Engineer: How does a nanobody grip a mostly helical surface where small alanines, offering little to hold, lie among charged and polar side chains? That is the problem at this site on a catechol 2,3-dioxygenase-like lactoylglutathione lyase family enzyme.

The target is: MERHQGRLIDHVHLRVSDLEASRRFYRAVLQALGHDFTSESAEHFACDELWVDQAEGPVSRVHLAFQAKNRESVHAFHAAALSAGGQDNGGPGERSYHPGYYAAFAFDPDGHNIEAAHHGPRERSASSVVVTAAGSG

The starting nanobody is: QVQLQESGGGLVQAGGSLRLSCAASGYTSSIDYTGWYRQAPGKEREFVAAILRGGGTGYADSVKGRFTISRDNAKNTVYLQMNSLKPEDTAVYYCAAYSLASGGNLYWGQGTQVTVSS

A model of the two together, with the target as the first chain:
Amino acid sequence: MERHQGRLIDHVHLRVSDLEASRRFYRAVLQALGHDFTSESAEHFACDELWVDQAEGPVSRVHLAFQAKNRESVHAFHAAALSAGGQDNGGPGERSYHPGYYAAFAFDPDGHNIEAAHHGPRERSASSVVVTAAGSG
Amino acid sequence: QVQLQESGGGLVQAGGSLRLSCAASGYTSSIDYTGWYRQAPGKEREFVAAILRGGGTGYADSVKGRFTISRDNAKNTVYLQMNSLKPEDTAVYYCAAYSLASGGNLYWGQGTQVTVSS
Repeated sequence: MERHQGRLIDHVHLRVSDLEASRRFYRAVLQALGHDFTSESAEHFACDELWVDQAEGPVSRVHLAFQAKNRESVHAFHAAALSAGGQDNGGPGERSYHPGYYAAFAFDPDGHNIEAAHHGPRERSASSVVVTAAGSG
Repeated sequence: QVQLQESGGGLVQAGGSLRLSCAASGYTSSIDYTGWYRQAPGKEREFVAAILRGGGTGYADSVKGRFTISRDNAKNTVYLQMNSLKPEDTAVYYCAAYSLASGGNLYWGQGTQVTVSS
């Protein structure tokens, strides 16, 4: 059975109450998963599909799950989250969602439920989709 | 490529203190975090505390306020100061180090027994 990933969501825009607290949290958890910010300024940070900036009104309310390449990185995500201003919402472990589902959860500084998930034995057709600009003409 | 050696475990009465040490060798500059986990008989290994390369620290709720993790970079050693110990803290304590540069590996020590008697 095949499942498609990556063709529906173009980006996620997360609005946060304290941009610097969120910058510290997301830098730590994304680095633990093997990612650096793809852009950054005093007013925002971004990593691939994720854009984060300061809310001028209500903050976002979302559950996001990041992909983890192995069980070890799920442990690293959890430790990083708790060491960078996050709150524990479930330590690394198997989950009953399907066989091999291994995940950890933490609340970010605004209470967003952030997860890292590894799905056990699966084949992926590629590690990512590479999008390049089309030439003109 | 990272080796970890725990020490400092032992038998202690409830309310007592112990300090665990985790000495790292090998590619220690590649370590992104060092942490402590523990495993009681018949239970899953659980997170206790971690310290990140940048100095941030995190603790499991069950140990907050009683345990303190710290690091001596000159000795490549991470410490876990355990105060106000309870019988439920009885477990084998494992040091773990994570290195993304070494392929995203989680390196484990051999473990040190902590036994808290009532």

Analyst: Every structure and verdict here comes from computation, with no affinity measured. Numbering runs sequentially along each chain, not by an antibody scheme. Initially, binder Y33, F47, L52 and L106 lie along the target's helical stretch from E72 to S83, while binder Y98 and L100 reach target A32 and G34.

Engineer: Will the target be bound less tightly after L106->R?

Analyst: Yes, far less tightly, by prediction. In CDR3, L106 rests against target E72 and H75, whereas the arginine variant has no reliable placement. The spot seems to prefer a hydrophobic side chain, despite the nearby glutamate.

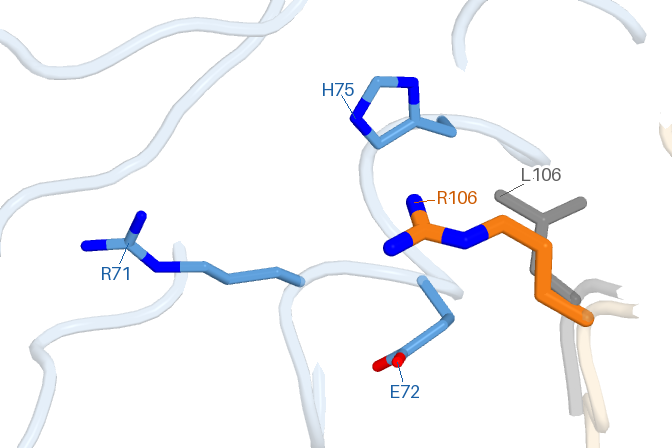
L106->R overlaid on the earlier pose near target R71, E72 and H75, with the old side chain gray, the new one orange and target residues blue. The close-ups each come from a single predicted structure, whose polar contacts are dashed; the text goes by what most predictions agree on, which may be fewer bonds.

Engineer: Give me a call on G103->H: keep, cut, or indifferent?

Analyst: Cut; predicted binding worsens sharply. This CDR3 glycine only grazes target K69, and with histidine the binding mode becomes uncertain. The loop may need glycine's backbone freedom.

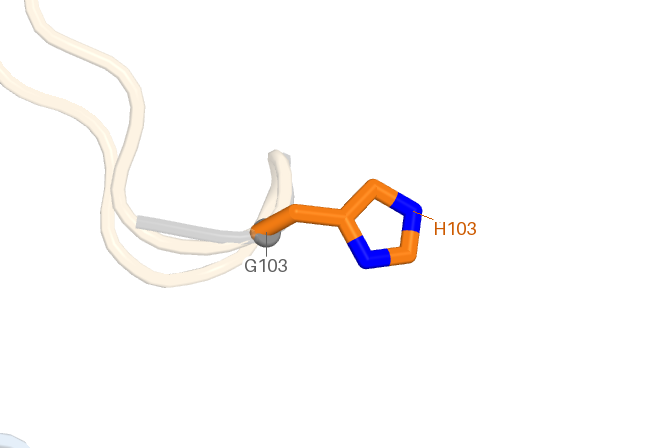
G103->H, with no target residue near enough to draw.

Engineer: Compared with the baseline, does Y33->F improve binding?

Analyst: Yes, predicted binding improves, and F33 enters the baseline. Either ring at this CDR1 position covers target A76 and A79, and binder Y98 now also meets target E72. Removing the hydroxyl plausibly suits a patch of methyl groups, which cannot hydrogen-bond to it.

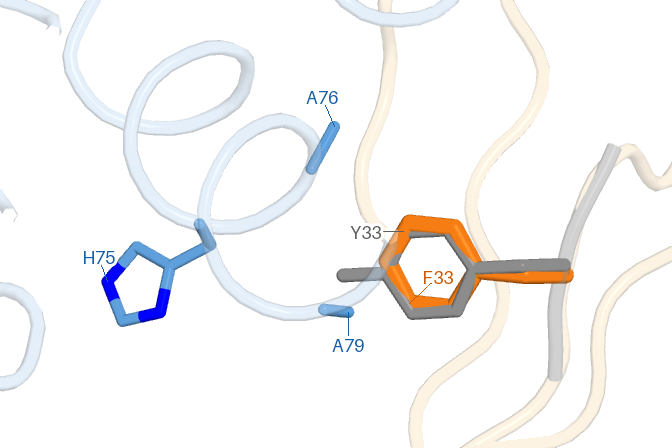
Y33->F beside target H75, A76 and A79.

Engineer: Does G58->S + Y98->D loosen the grip?

Analyst: Yes, the modelled grip is much looser, with no dependable arrangement left. In the baseline, the backbone of CDR2 G58 hydrogen-bonds to target S83, while CDR3 Y98 bonds to the backbone of target A32 and contacts E72 and A76. Trading a ring for a negative charge near E72 looks costly, but this round cannot separate the two mutations.

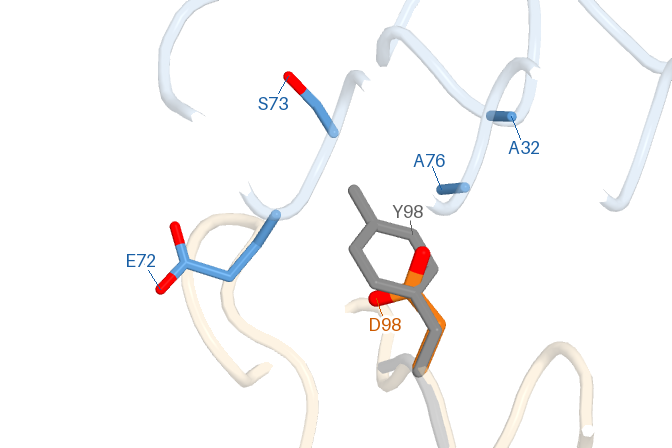
Y98->D overlaid on the earlier pose, with target A32, E72, S73 and A76.

Engineer: Is T57->K a keep, a cut, or indifferent?

Analyst: Indifferent; computed binding is flat, so T57 stays. Both residues only skim target L82 and S83 from CDR2, probably leaving the added charge in solvent.

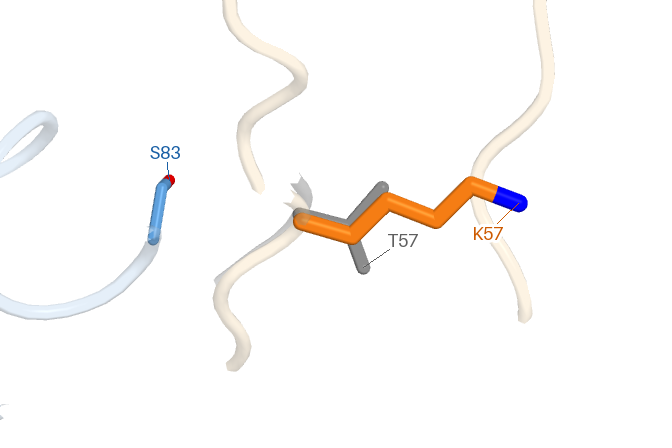
T57->K next to target S83.

Engineer: Does the F33->N version bind better than the baseline?

Analyst: No, predicted binding declines steeply. Phenylalanine covers target A76 and A79, while the asparagine variant cannot be placed with confidence. A small polar amide is probably a poor substitute for either aromatic ring over these alanines.

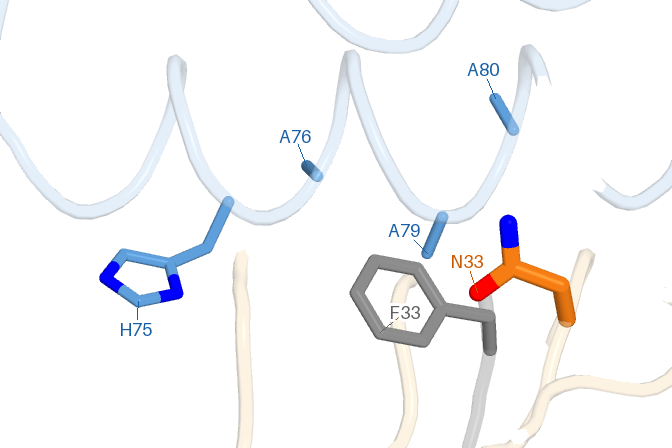
F33->N facing target H75, A76, A79 and A80.

Engineer: Will the target be held less tightly with T57->Y?

Analyst: Yes, less tightly in the prediction. Threonine's light touch on target L82 and S83 becomes a hydrogen bond between the binder backbone and that of S83, while binder Y98 trades packing against target E72 for A32. These contacts do not clearly explain the decline.

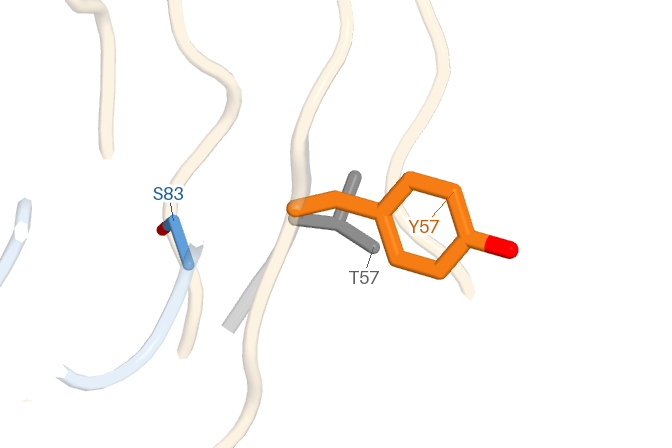
T57->Y alongside target S83.

Engineer: What is the call on G103->H now that the baseline carries F33?

Analyst: Cut; binding is expected to worsen. Glycine and histidine both just brush target N70, and binder Y98 loses its contact with target E72. Histidine fares poorly in both backgrounds, consistent with a loop that prefers glycine.

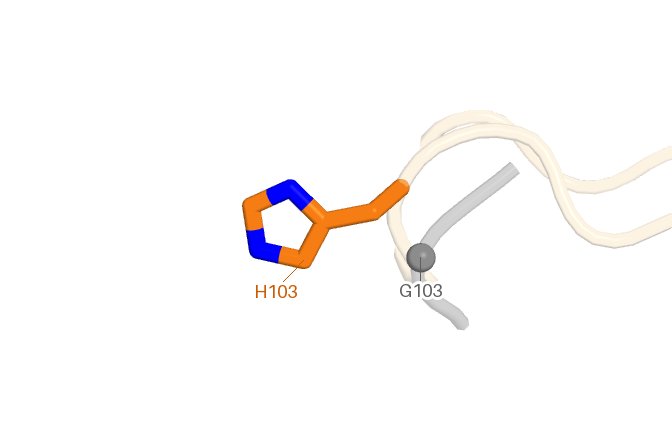
G103->H, with no target residue within drawing range.

Engineer: Against the baseline, is binding improved by G54->D?

Analyst: Yes, modelled binding improves, and D54 is carried forward. The CDR2 glycine has no steady partner, whereas aspartate forms a salt bridge with target R24. The pose also shifts: binder L52 moves from target A80 to A84, binder Y98 from target E72 to A32, and binder L106 leaves target H75. The backbone of binder G103 gains a hydrogen bond to target K69. The benefit could come from the charge pair, the new seating, or both.

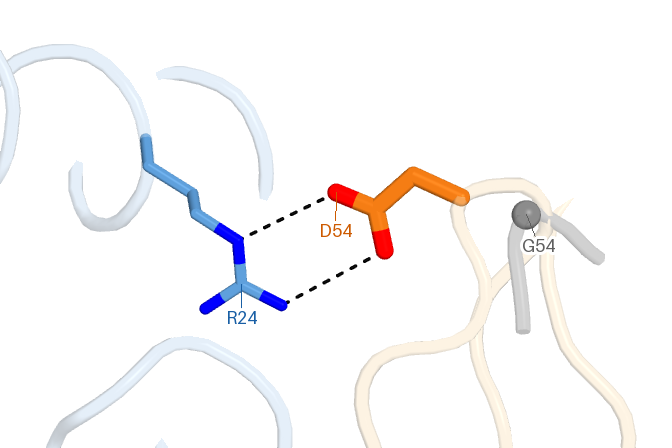
G54->D with target R24.

Engineer: Does A50->N weaken binding?

Analyst: Yes, predicted binding is far weaker. In CDR2, A50 hydrogen-bonds through its backbone to target S83; asparagine merely grazes target A79. Binder L52, D54 and L100 also lose their respective contacts with target A84, R24 and G34. Such scattered losses suggest that the larger side chain unseats the binder.

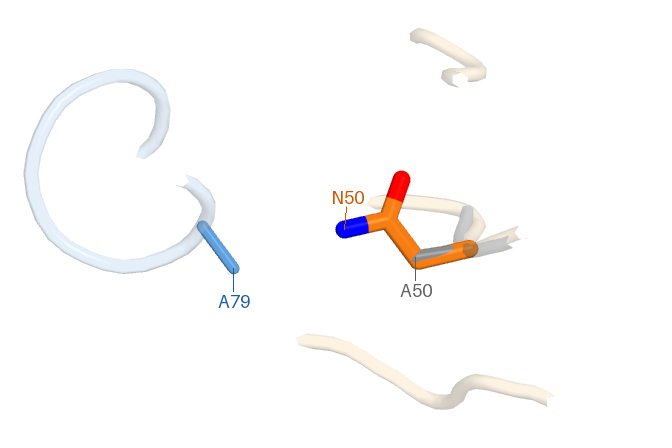
A50->N near target A79, with the old binder overlaid on the new pose.

Engineer: Keep, cut, or indifferent for A101->L?

Analyst: Cut; computed binding worsens greatly. Neither side chain at this CDR3 position touches the target consistently, but binder G103 loses its backbone bond to target K69. An altered loop shape is possible, though direct contacts do not explain so large a drop.

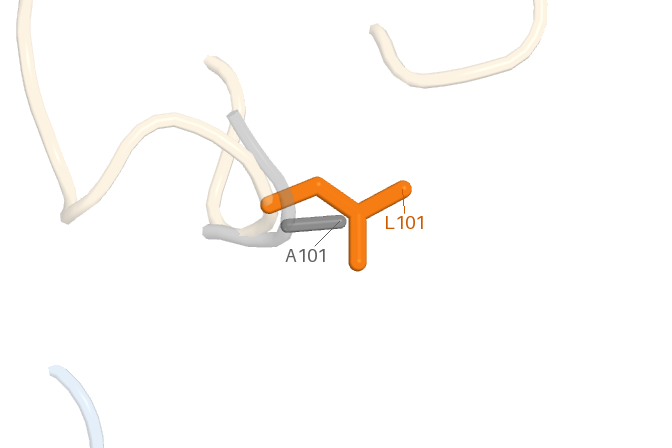
A101->L, with no target residue close enough to show.

Engineer: Does D32->N + T34->I improve on the baseline?

Analyst: Yes, binding is predicted to improve, and both CDR1 mutations are kept. D32 has no stable contact, while N32 hydrogen-bonds to target Q31, as suits an amide that can both donate and accept. Binder position 34 has no steady target contact either way, but could act indirectly, so neither mutation earns the credit alone.

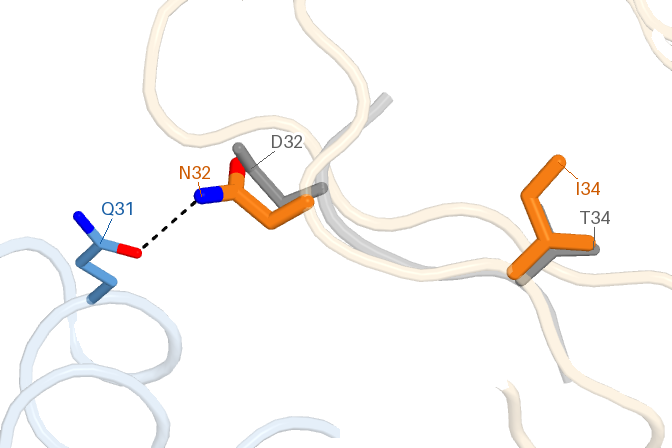
D32->N + T34->I with target Q31.

Engineer: Will binding be less tight after L106->W?

Analyst: No, about equally tight by prediction, so L106 stays. Leucine lies against target E72 and A76; tryptophan keeps both, adds H75 and hydrogen-bonds to the E72 backbone. However, binder N32, Y37 and A50 lose their hydrogen bonds to target Q31, H75 and S83, respectively. The local gains may be offset by those losses.

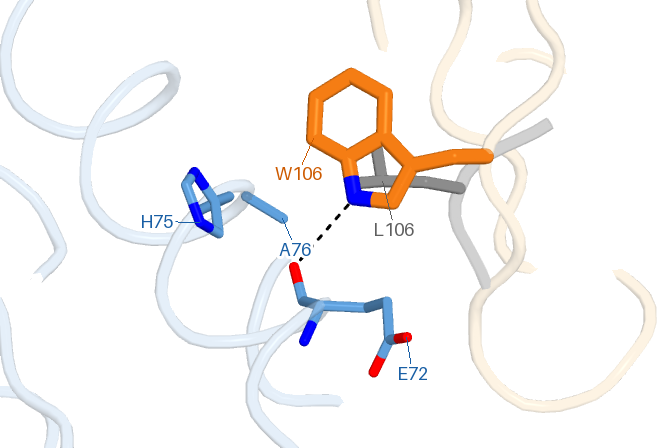
L106->W against target E72, H75 and A76.

Engineer: Give me a call on Y98->F.

Analyst: Indifferent; modelled binding is flat, and Y98 remains. Phenylalanine gives up the hydrogen bonds to the backbone of target Q31 and A32 but still presses against Q31, A32 and A76. Binder F33 also picks up target A80. The ring appears to matter more than its hydroxyl.

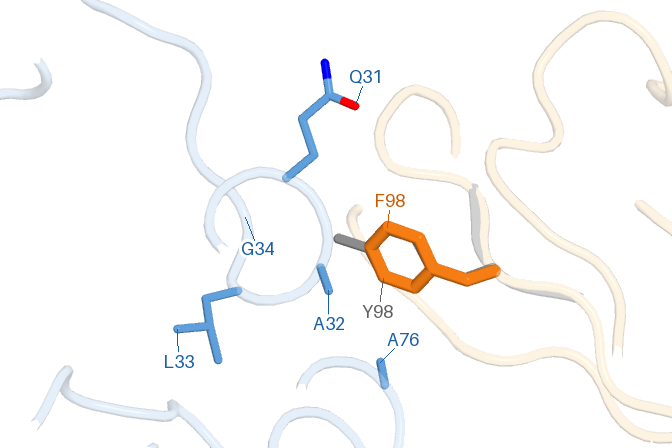
Y98->F among target Q31, A32, L33, G34 and A76.

Engineer: Relative to the baseline, does A50->L bind better?

Analyst: No, expected binding falls a long way. Alanine sits close enough for a backbone bond to target S83, and leucine leaves no trustworthy pose. Since polar asparagine and nonpolar leucine both do badly, size is the likely problem.

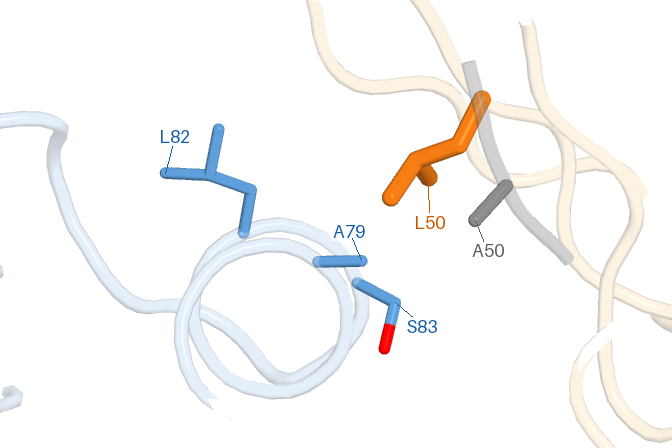
A50->L beside target A79, L82 and S83.

Engineer: Is the target bound less tightly with D54->E + T57->I?

Analyst: No, about as tightly in the prediction, and the baseline stands. The longer glutamate loses aspartate's salt bridge to target R24. Meanwhile, I57 replaces threonine's glancing contact with a backbone-to-backbone bond to target S83, and binder F33 gains target A80. Either these changes compensate, or the salt bridge contributes less than it appears to.

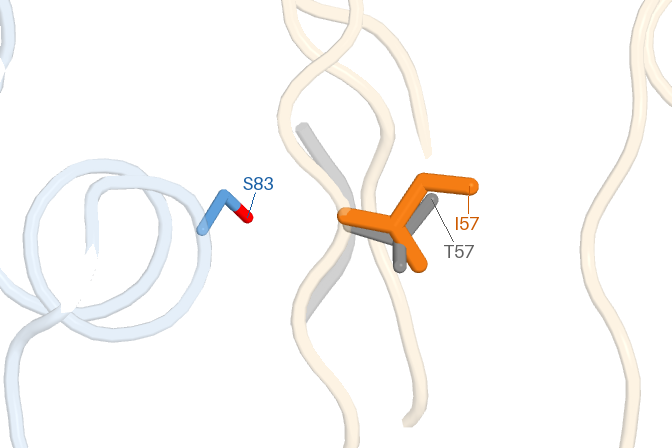
T57->I near target S83.

Engineer: How about T57->Q: keep, cut, or indifferent?

Analyst: Indifferent; computed binding is level, so threonine stays. Glutamine likewise only brushes target L82 and S83. Binder F33 gains target A80, while binder A50 loses its backbone bond to target S83, suggesting that this bond is dispensable.

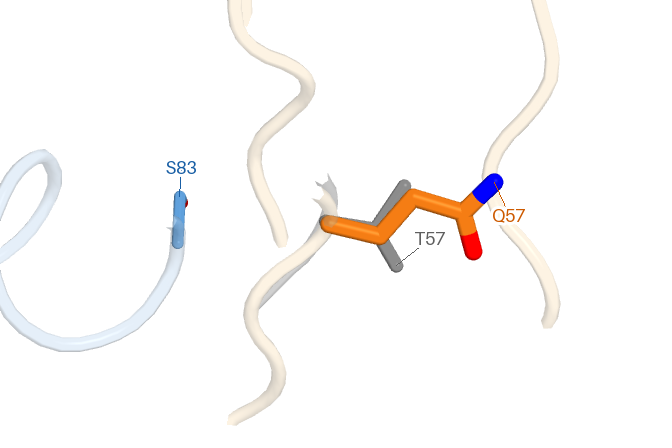
T57->Q beside target S83.

Engineer: Does the L52->Y version improve on the baseline?

Analyst: No, predicted binding declines severely. This CDR2 leucine nestles against target S83 and A84, and with tyrosine no convincing placement emerges. The long, rigid ring may not fit at the end of the helix.

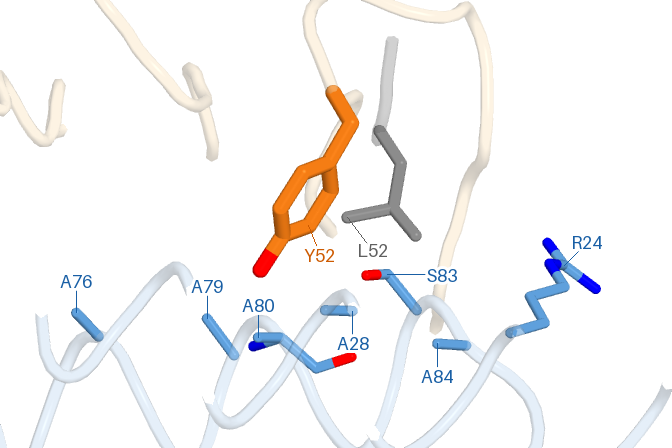
L52->Y with target R24, A28, A76, A79, A80, S83 and A84.

Engineer: Which design comes out best overall?

Analyst: The one carrying D32->N + Y33->F + T34->I + G54->D. It is predicted to bind far better than the start, with a confidently modelled interface.

Its sequence is: QVQLQESGGGLVQAGGSLRLSCAASGYTSSINFIGWYRQAPGKEREFVAAILRDGGTGYADSVKGRFTISRDNAKNTVYLQMNSLKPEDTAVYYCAAYSLASGGNLYWGQGTQVTVSS

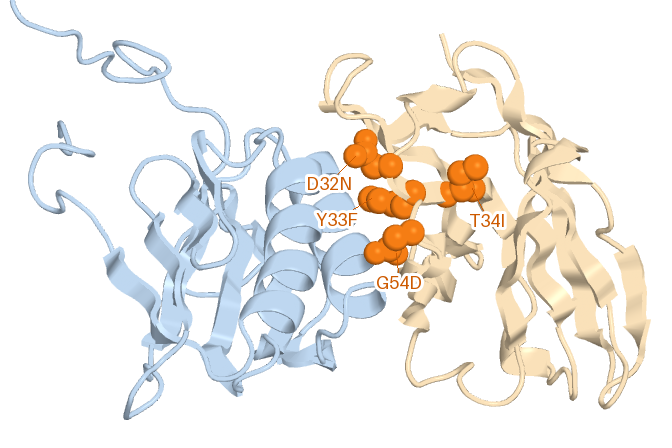
The whole final complex, with the target pale blue, the binder pale orange and the side chains that differ from the start as orange spheres.

Engineer: So what does this target want from a binder?

Analyst: The predictions favor nonpolar cover for its alanines. That means phenylalanine at binder position 33 over target A76 and A79, and an aromatic ring at 98, with or without a hydroxyl, against target Q31, A32 and A76. Leucine suits binder position 52 beside target S83 and A84, while leucine or tryptophan serves at 106. Binder framework residues Y37, F47 and W108 also contact the target, though no round tests them.

Around that core, the favored design offers polar partners: D54 for target R24, and N32, introduced together with I34, for target Q31. The backbones of binder G103 and G104 bond to target K69, and those of binder A50 and G58 to target S83.

The predictions argue against bulk at binder A50, A101 and G103, tyrosine at 52 or 57, asparagine at 33, arginine at 106, and the pair G58->S + Y98->D. Position 57 otherwise tolerates the changes tried without gain. An added hydrogen bond does not guarantee better predicted binding, so judge each mutation by what happens across the whole interface.